# Tuning a nanobody against an HTH cro/C1-type domain-containing protein

The target is an HTH cro/C1-type domain-containing protein.

Target sequence: MNNFTEVLDTITRLIDSKKVSNYRIQKDTGVSYGAISELRNGKRKIKNLTLDTAEKLYNYQKQIDKENE

Starting nanobody, numbered sequentially rather than by an antibody scheme: EVQLVESGGGVVQPGGSLRLSCAASGFTLSKYTMYWYRQAAGIERELIAYIFSSGSTFYVDSVKGRFTISRDNSENTMYLQMNSLRAEDTGLYYCARPQDTDVTLADIAGGAYHWGQGTLVTVSS

The predicted pose of the binder on its target:
Amino acid sequence: MNNFTEVLDTITRLIDSKKVSNYRIQKDTGVSYGAISELRNGKRKIKNLTLDTAEKLYNYQKQIDKENE
Amino acid sequence: EVQLVESGGGVVQPGGSLRLSCAASGFTLSKYTMYWYRQAAGIERELIAYIFSSGSTFYVDSVKGRFTISRDNSENTMYLQMNSLRAEDTGLYYCARPQDTDVTLADIAGGAYHWGQGTLVTVSS
């Protein structure tokens, strides 16, 4: 059973969104354009992200969530 | 050598407070995502909170608003402030560090941690 559902769901929302470009994500998080592209085209799975990368993407989506309230 | 030593457990009344400490040695605590788990009798260890290396925090719903994770990097120590304690909070509380800095979410879900020995919290009526 997945103990990290909130993190995975949050990153999934970012990856599935068409509102934020790969370039913008890279610029705002430091996560490489290539890594984001691979997540979005399915070549890389979110669960295989390092904790550091997962943190960056998670926090970014949470910041977007807060801004849209 | 990597060591994690929890302390601060004890017996408290419902509604009471405790502060747990997790003293780390053999590594720099702020370089790792650090976790708090608890284990009630007959139940698997359950995740309750963690703090990313950046300082960002996460709490499971059952403790959100009642528990606060923090750290003091100069003391290489993590804390768990527990307020409004309930009987269901009774259990053995562990701190944990990922086995390496490059572990993935999948590795951590599979239990790739260094663990402390735990500190017992009893909330009794």

All structures and binding changes here are computed predictions, not laboratory measurements.

## 1. p.Thr104Tyr and p.Leu105Trp

With p.Thr104Tyr and p.Leu105Trp in the binder's CDR3, predicted affinity decreases sharply. Originally, Thr104 rests against target Asn48 and Leu49, while Leu105 nestles among target Ile46, Lys47, Leu51 and Ala54. The bulky rings may not fit, but this candidate cannot be placed reliably, so its contacts are unknown. The starting design remains the running best.

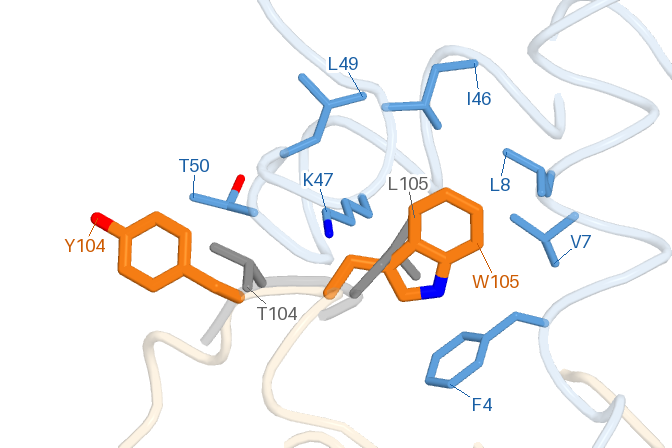
Binder p.Thr104Tyr and p.Leu105Trp near target Phe4, Ile46, Lys47 and Leu49, with old side chains gray, new ones orange and target residues blue. The close-ups each come from a single predicted structure, whose polar contacts are dashed; the description keeps to bonds found in a majority of the models.

## 2. p.Leu105Val

Shortening the CDR3 leucine through p.Leu105Val decreases predicted affinity. Valine keeps the backbone hydrogen bonds to target Lys47 and Leu49 and touches Phe4, but loses Ile46, Leu51 and Ala54. Binder Pro98 also leaves target Leu51. The smaller side chain probably underfills this hydrophobic site, and leucine stays.

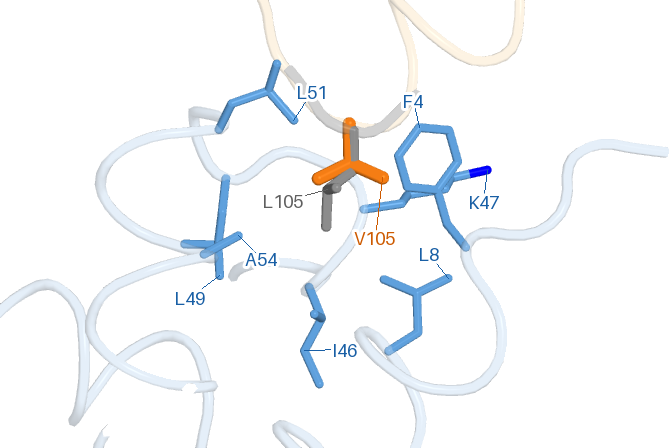
Binder p.Leu105Val among target Phe4, Ile46, Leu51 and Ala54.

## 3. p.Thr104Tyr

On its own, p.Thr104Tyr greatly decreases predicted affinity. Threonine lies against target Asn48 and Leu49, whereas tyrosine leaves the binder without a dependable placement. This substitution could therefore account for the first candidate's result, leaving tryptophan's effect unknown. Threonine is retained.

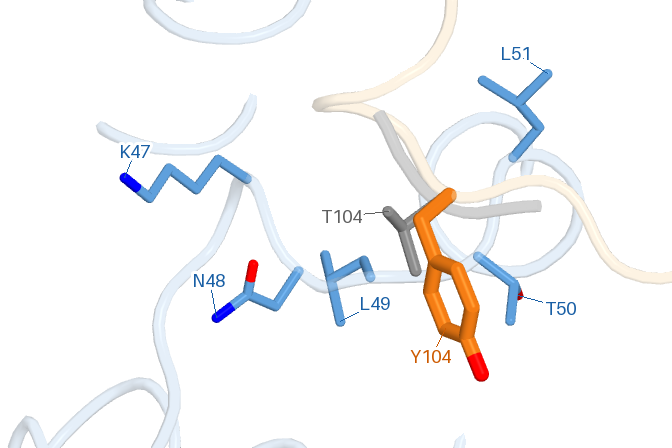
Binder p.Thr104Tyr beside target Asn48, Leu49 and Thr50.

## 4. p.Val103Phe

The CDR3 substitution p.Val103Phe brings a large decrease in predicted affinity and is discarded. Both residues touch target Leu51 and hydrogen-bond to it through the backbone. Binder Thr33 gains contact with that leucine as Pro98 loses it, and binder Phe58 reaches target Val7. The ring may crowd the loop, although these changes hardly explain so large a drop.

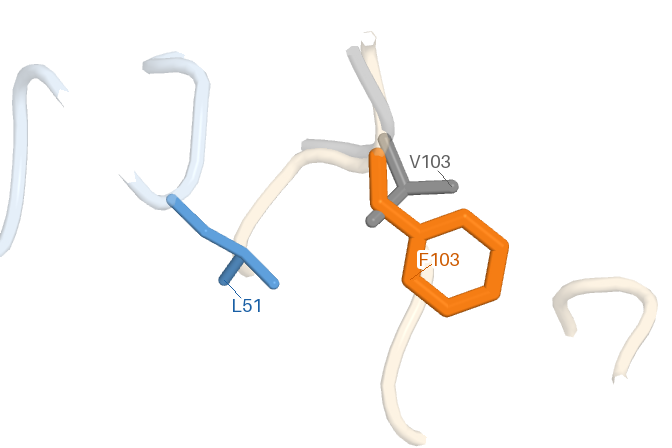
Binder p.Val103Phe next to target Leu51.

## 5. p.Tyr35Phe

Predicted affinity increases with p.Tyr35Phe in CDR1. Either ring sits against target Phe4, so the contacts alone do not explain the gain. Removing the hydroxyl plausibly spares the cost of burying a polar group beside a hydrophobic partner. This candidate becomes the running best.

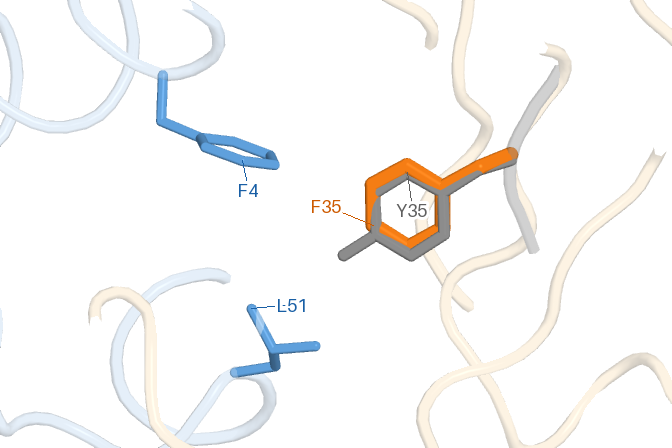
Binder p.Tyr35Phe with target Phe4 and Leu51.

## 6. p.Phe52Asn and p.Ser54Leu

Combining p.Phe52Asn and p.Ser54Leu in CDR2 decreases predicted affinity steeply. Phe52's packing against target Glu55 gives way to a hydrogen bond from Asn52 to target Asp52. Ser54 hydrogen-bonds to target Glu55, but Leu54 finds no lasting partner. The binder shifts, and its Phe35 and Tyr50 lose target Phe4. Either substitution could be responsible, and neither is kept.

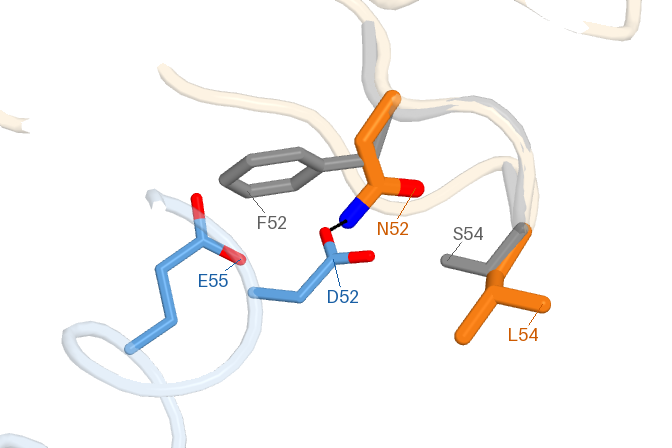
Binder p.Phe52Asn and p.Ser54Leu near target Asp52 and Glu55, with the old binder overlaid on the new pose.

## 7. p.Phe35Glu and p.Thr104Tyr

A large decrease in predicted affinity follows p.Phe35Glu in CDR1 with p.Thr104Tyr in CDR3. In the running best, Phe35 meets target Phe4, and Thr104 meets target Asn48 and Leu49. The candidate yields no trustworthy arrangement to compare. A charge beside an aromatic ring may be costly, but Tyr104 is already disruptive alone. Both substitutions are dropped.

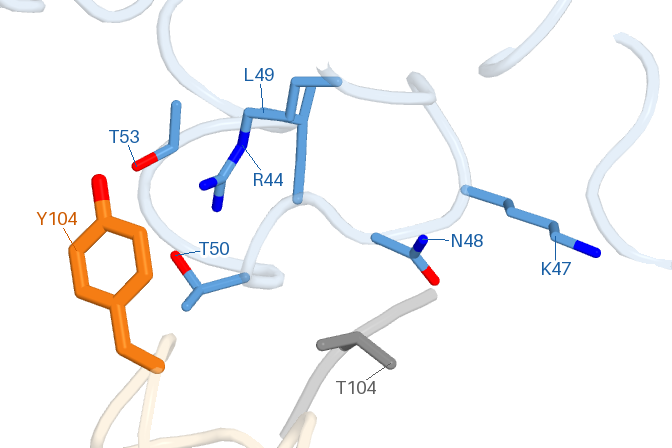
Binder p.Thr104Tyr near target Asn48, Leu49 and Thr50, with the candidate overlaid on the earlier pose.

## 8. p.Leu105Ile

Moving a side-chain branch in CDR3, p.Leu105Ile decreases predicted affinity. Isoleucine preserves the backbone hydrogen bonds and the contacts with target Lys47 and Ala54, but trades Ile46 and Leu51 for Phe4 and Leu8. As with valine, binder Pro98 loses target Leu51, suggesting that branching near the backbone alters how the loop sits. The running best is unchanged.

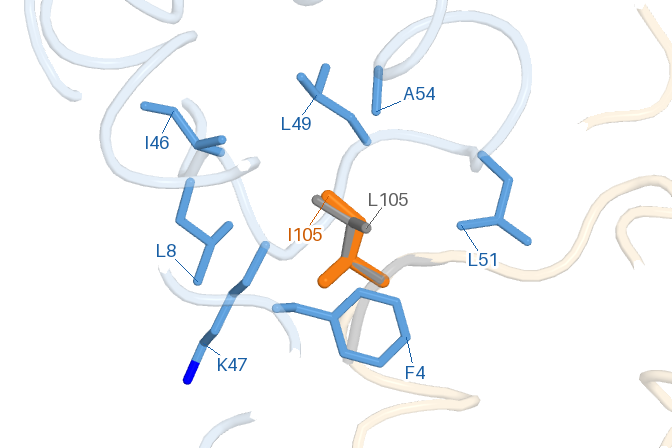
Binder p.Leu105Ile among target Phe4, Leu8, Ile46 and Leu51.

## 9. p.Ser56Trp, p.Asp102Lys and p.Leu105Ile

Together, p.Ser56Trp in CDR2 and p.Asp102Lys and p.Leu105Ile in CDR3 increase predicted affinity. Trp56 keeps serine's hydrogen-bond partner, target Asn59, and adds packing against Tyr58 and Lys62. Binder residue 102 only grazes target Thr50 in either form, and Ile105 makes the same trade as before. Binder Tyr50, Phe52 and Ser54 also gain contacts.

Since isoleucine alone is unfavorable, the benefit probably comes from the other substitutions or from the combination. All three are carried forward.

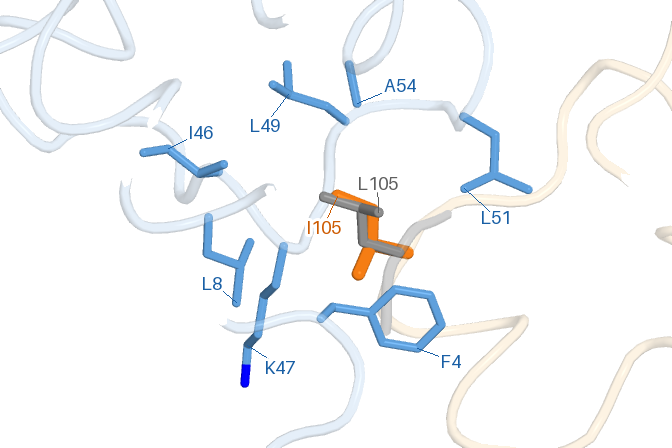
Binder p.Leu105Ile with target Phe4, Leu8, Lys47 and Ala54.

## 10. p.Tyr50Ile

Predicted affinity decreases markedly with p.Tyr50Ile in CDR2. Tyrosine hydrogen-bonds to the backbone of target Asn3 and leans on Phe4 and Val7, while isoleucine retains only Phe4. Despite new contacts elsewhere, binder Phe35, Leu47 and Phe52 lose their hold on this same stretch. Tyrosine seems to organize the patch, and it stays.

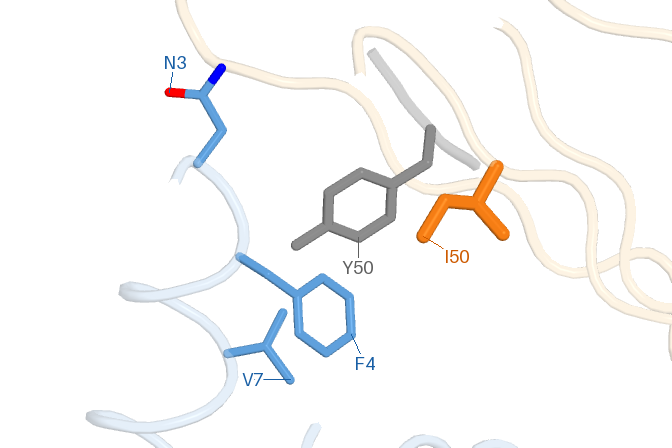
Binder p.Tyr50Ile facing target Asn3, Phe4 and Val7.

## 11. p.Trp56Pro

The CDR2 substitution p.Trp56Pro increases predicted affinity. Proline still touches target Tyr58 but gives up Lys62 and the hydrogen bond to Asn59. These losses do not explain an improvement, though proline's rigid backbone may favor the loop's bound shape. A large aromatic side chain is evidently dispensable here, and Pro56 joins the running best.

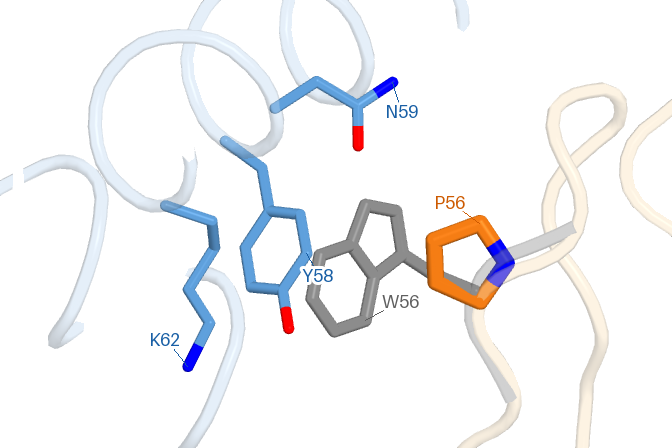
Binder p.Trp56Pro near target Tyr58, Asn59 and Lys62.

## 12. p.Ile105Val

When p.Ile105Val removes a methyl group in CDR3, predicted affinity decreases. Valine maintains the backbone hydrogen bonds and packing with target Phe4 and Lys47, but falls short of Ala54. Binder framework residue Leu47 also loses target Phe4. Again valine appears too short, so isoleucine remains.

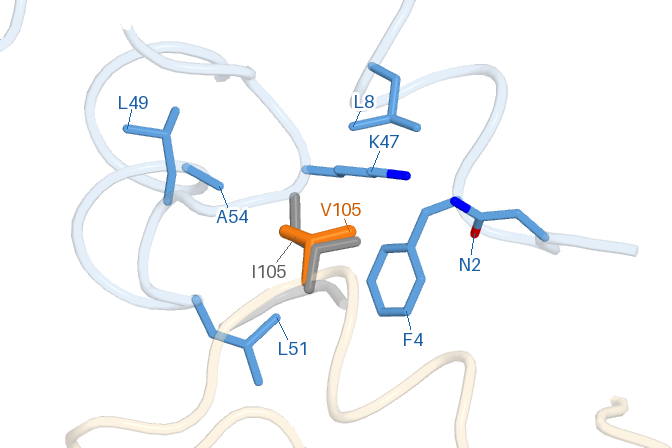
Binder p.Ile105Val among target Phe4, Lys47 and Ala54.

## 13. p.Thr101Arg and p.Val103Thr

Pairing p.Thr101Arg with p.Val103Thr in CDR3 produces an increase in predicted affinity. Thr101 merely brushes target Thr50, whereas the longer, positive Arg101 forms a salt bridge with target Asp52. Thr103, similar to valine in shape, preserves the backbone hydrogen bond to target Leu51. The salt bridge is a plausible contributor, but neither substitution is tested alone. Both enter the running best.

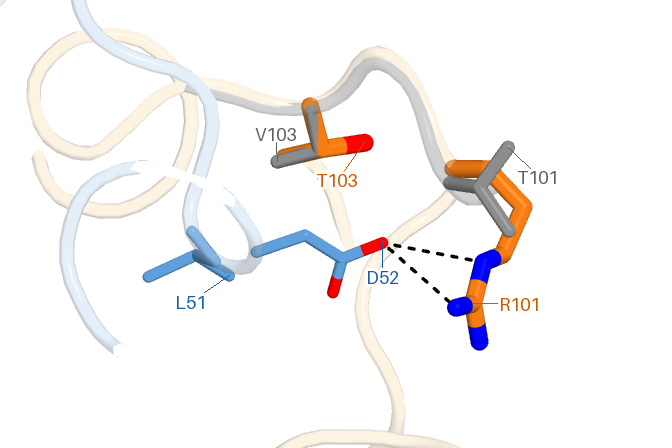
Binder p.Thr101Arg and p.Val103Thr beside target Leu51 and Asp52.

## 14. p.Phe52Arg and p.Ile108Glu

With p.Phe52Arg in CDR2 and p.Ile108Glu in CDR3, predicted affinity decreases greatly. Arg52 exchanges packing against target Val7, Glu55 and Tyr58 for salt bridges with Asp52 and Glu55. Glu108 touches target Phe4 and Leu51 as isoleucine does, but brings a charge to that nonpolar surface. The binder repositions, and its Tyr50 leaves target Asn3 and Phe4. The salt bridges apparently cannot offset the disruption, and the pair is rejected.

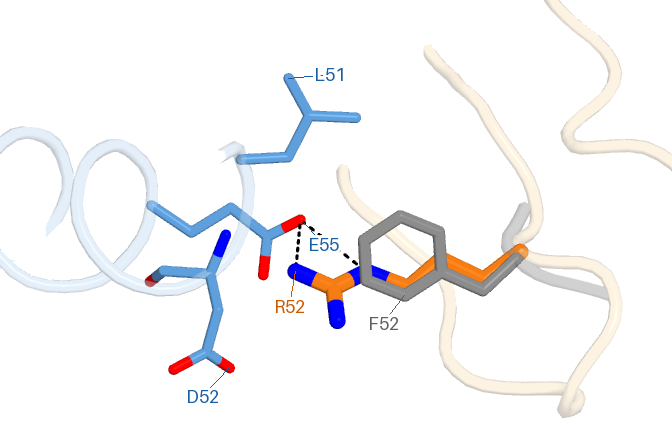
Binder p.Phe52Arg near target Leu51, Asp52 and Glu55, with the old binder superimposed on the new pose.

## 15. p.Phe58Lys

Introducing p.Phe58Lys in CDR2 decreases predicted affinity. Phenylalanine lies across target Glu6, Val7 and Tyr58, while lysine makes a salt bridge to Glu6 and a hydrogen bond to Tyr58. Binder Pro56 also loses target Tyr58. Polar contacts compete with water and may be worth less here than the ring's packing. Phenylalanine is kept.

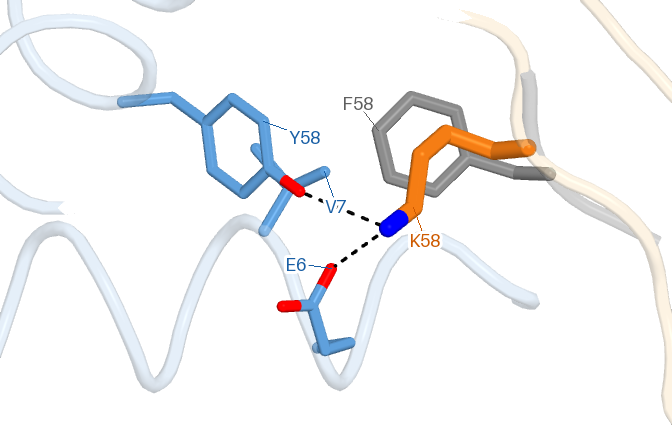
Binder p.Phe58Lys against target Glu6, Val7 and Tyr58.

## 16. p.Ser54Asp and p.Ala106Glu

The candidate carrying p.Ser54Asp in CDR2 and p.Ala106Glu in CDR3 shows a decrease in predicted affinity. Glu106 keeps alanine's contacts with target Lys47, adding a salt bridge to it and a hydrogen bond to Asn48. Asp54, however, puts a negative charge beside target Glu55, where serine offers a side-chain hydrogen bond. Repulsion may outweigh the gains, though the effects are not separated. Neither substitution is adopted.

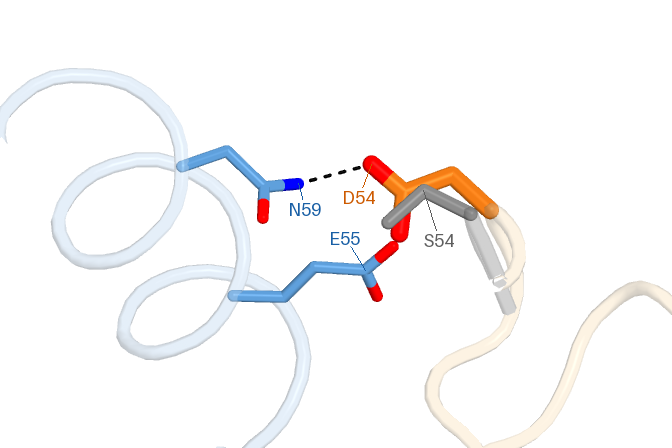
Binder p.Ser54Asp beside target Glu55 and Asn59.

## What the predictions favor

Candidate 13 is the overall best, with a confidently modelled interface and far higher predicted affinity than the start. It carries p.Tyr35Phe, p.Ser56Pro, p.Thr101Arg, p.Asp102Lys, p.Val103Thr and p.Leu105Ile.

Final sequence: EVQLVESGGGVVQPGGSLRLSCAASGFTLSKYTMFWYRQAAGIERELIAYIFSSGPTFYVDSVKGRFTISRDNSENTMYLQMNSLRAEDTGLYYCARPQDRKTTIADIAGGAYHWGQGTLVTVSS

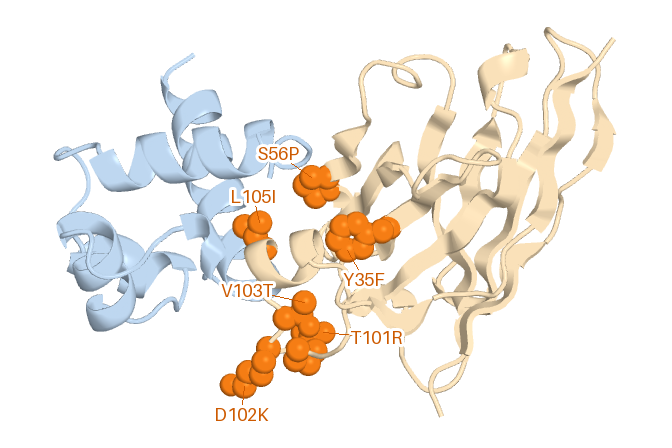
The final complex, with the target pale blue, the binder pale orange and side chains that differ from the start as orange spheres.

The predictions favor hydrophobic cover for target Phe4, Val7, Leu51 and Tyr58, supplied by binder Phe35, Tyr50, Phe52, Pro56, Phe58, Pro98 and Ile108. Position 35 does better without a hydroxyl, while position 50 prefers tyrosine, which both packs and hydrogen-bonds, to isoleucine.

In CDR3, binder residues 103, 105 and 106 pair with the target backbone. The favored side chains are compact at 103 and 104, and aliphatic and larger than valine at 105, where leucine beats isoleucine in the only direct comparison. Among polar contacts, neutral binder Ser54 suits target Glu55 and Asn59, and binder Arg101 complements target Asp52.

The predictions argue against aromatic bulk at binder positions 103 and 104, valine at 105, and trading the ring at 58 for a salt bridge. Less certainly, because the evidence comes from combined substitutions, they also disfavor polar replacements at 52 and acidic side chains at 35, 54 and 108.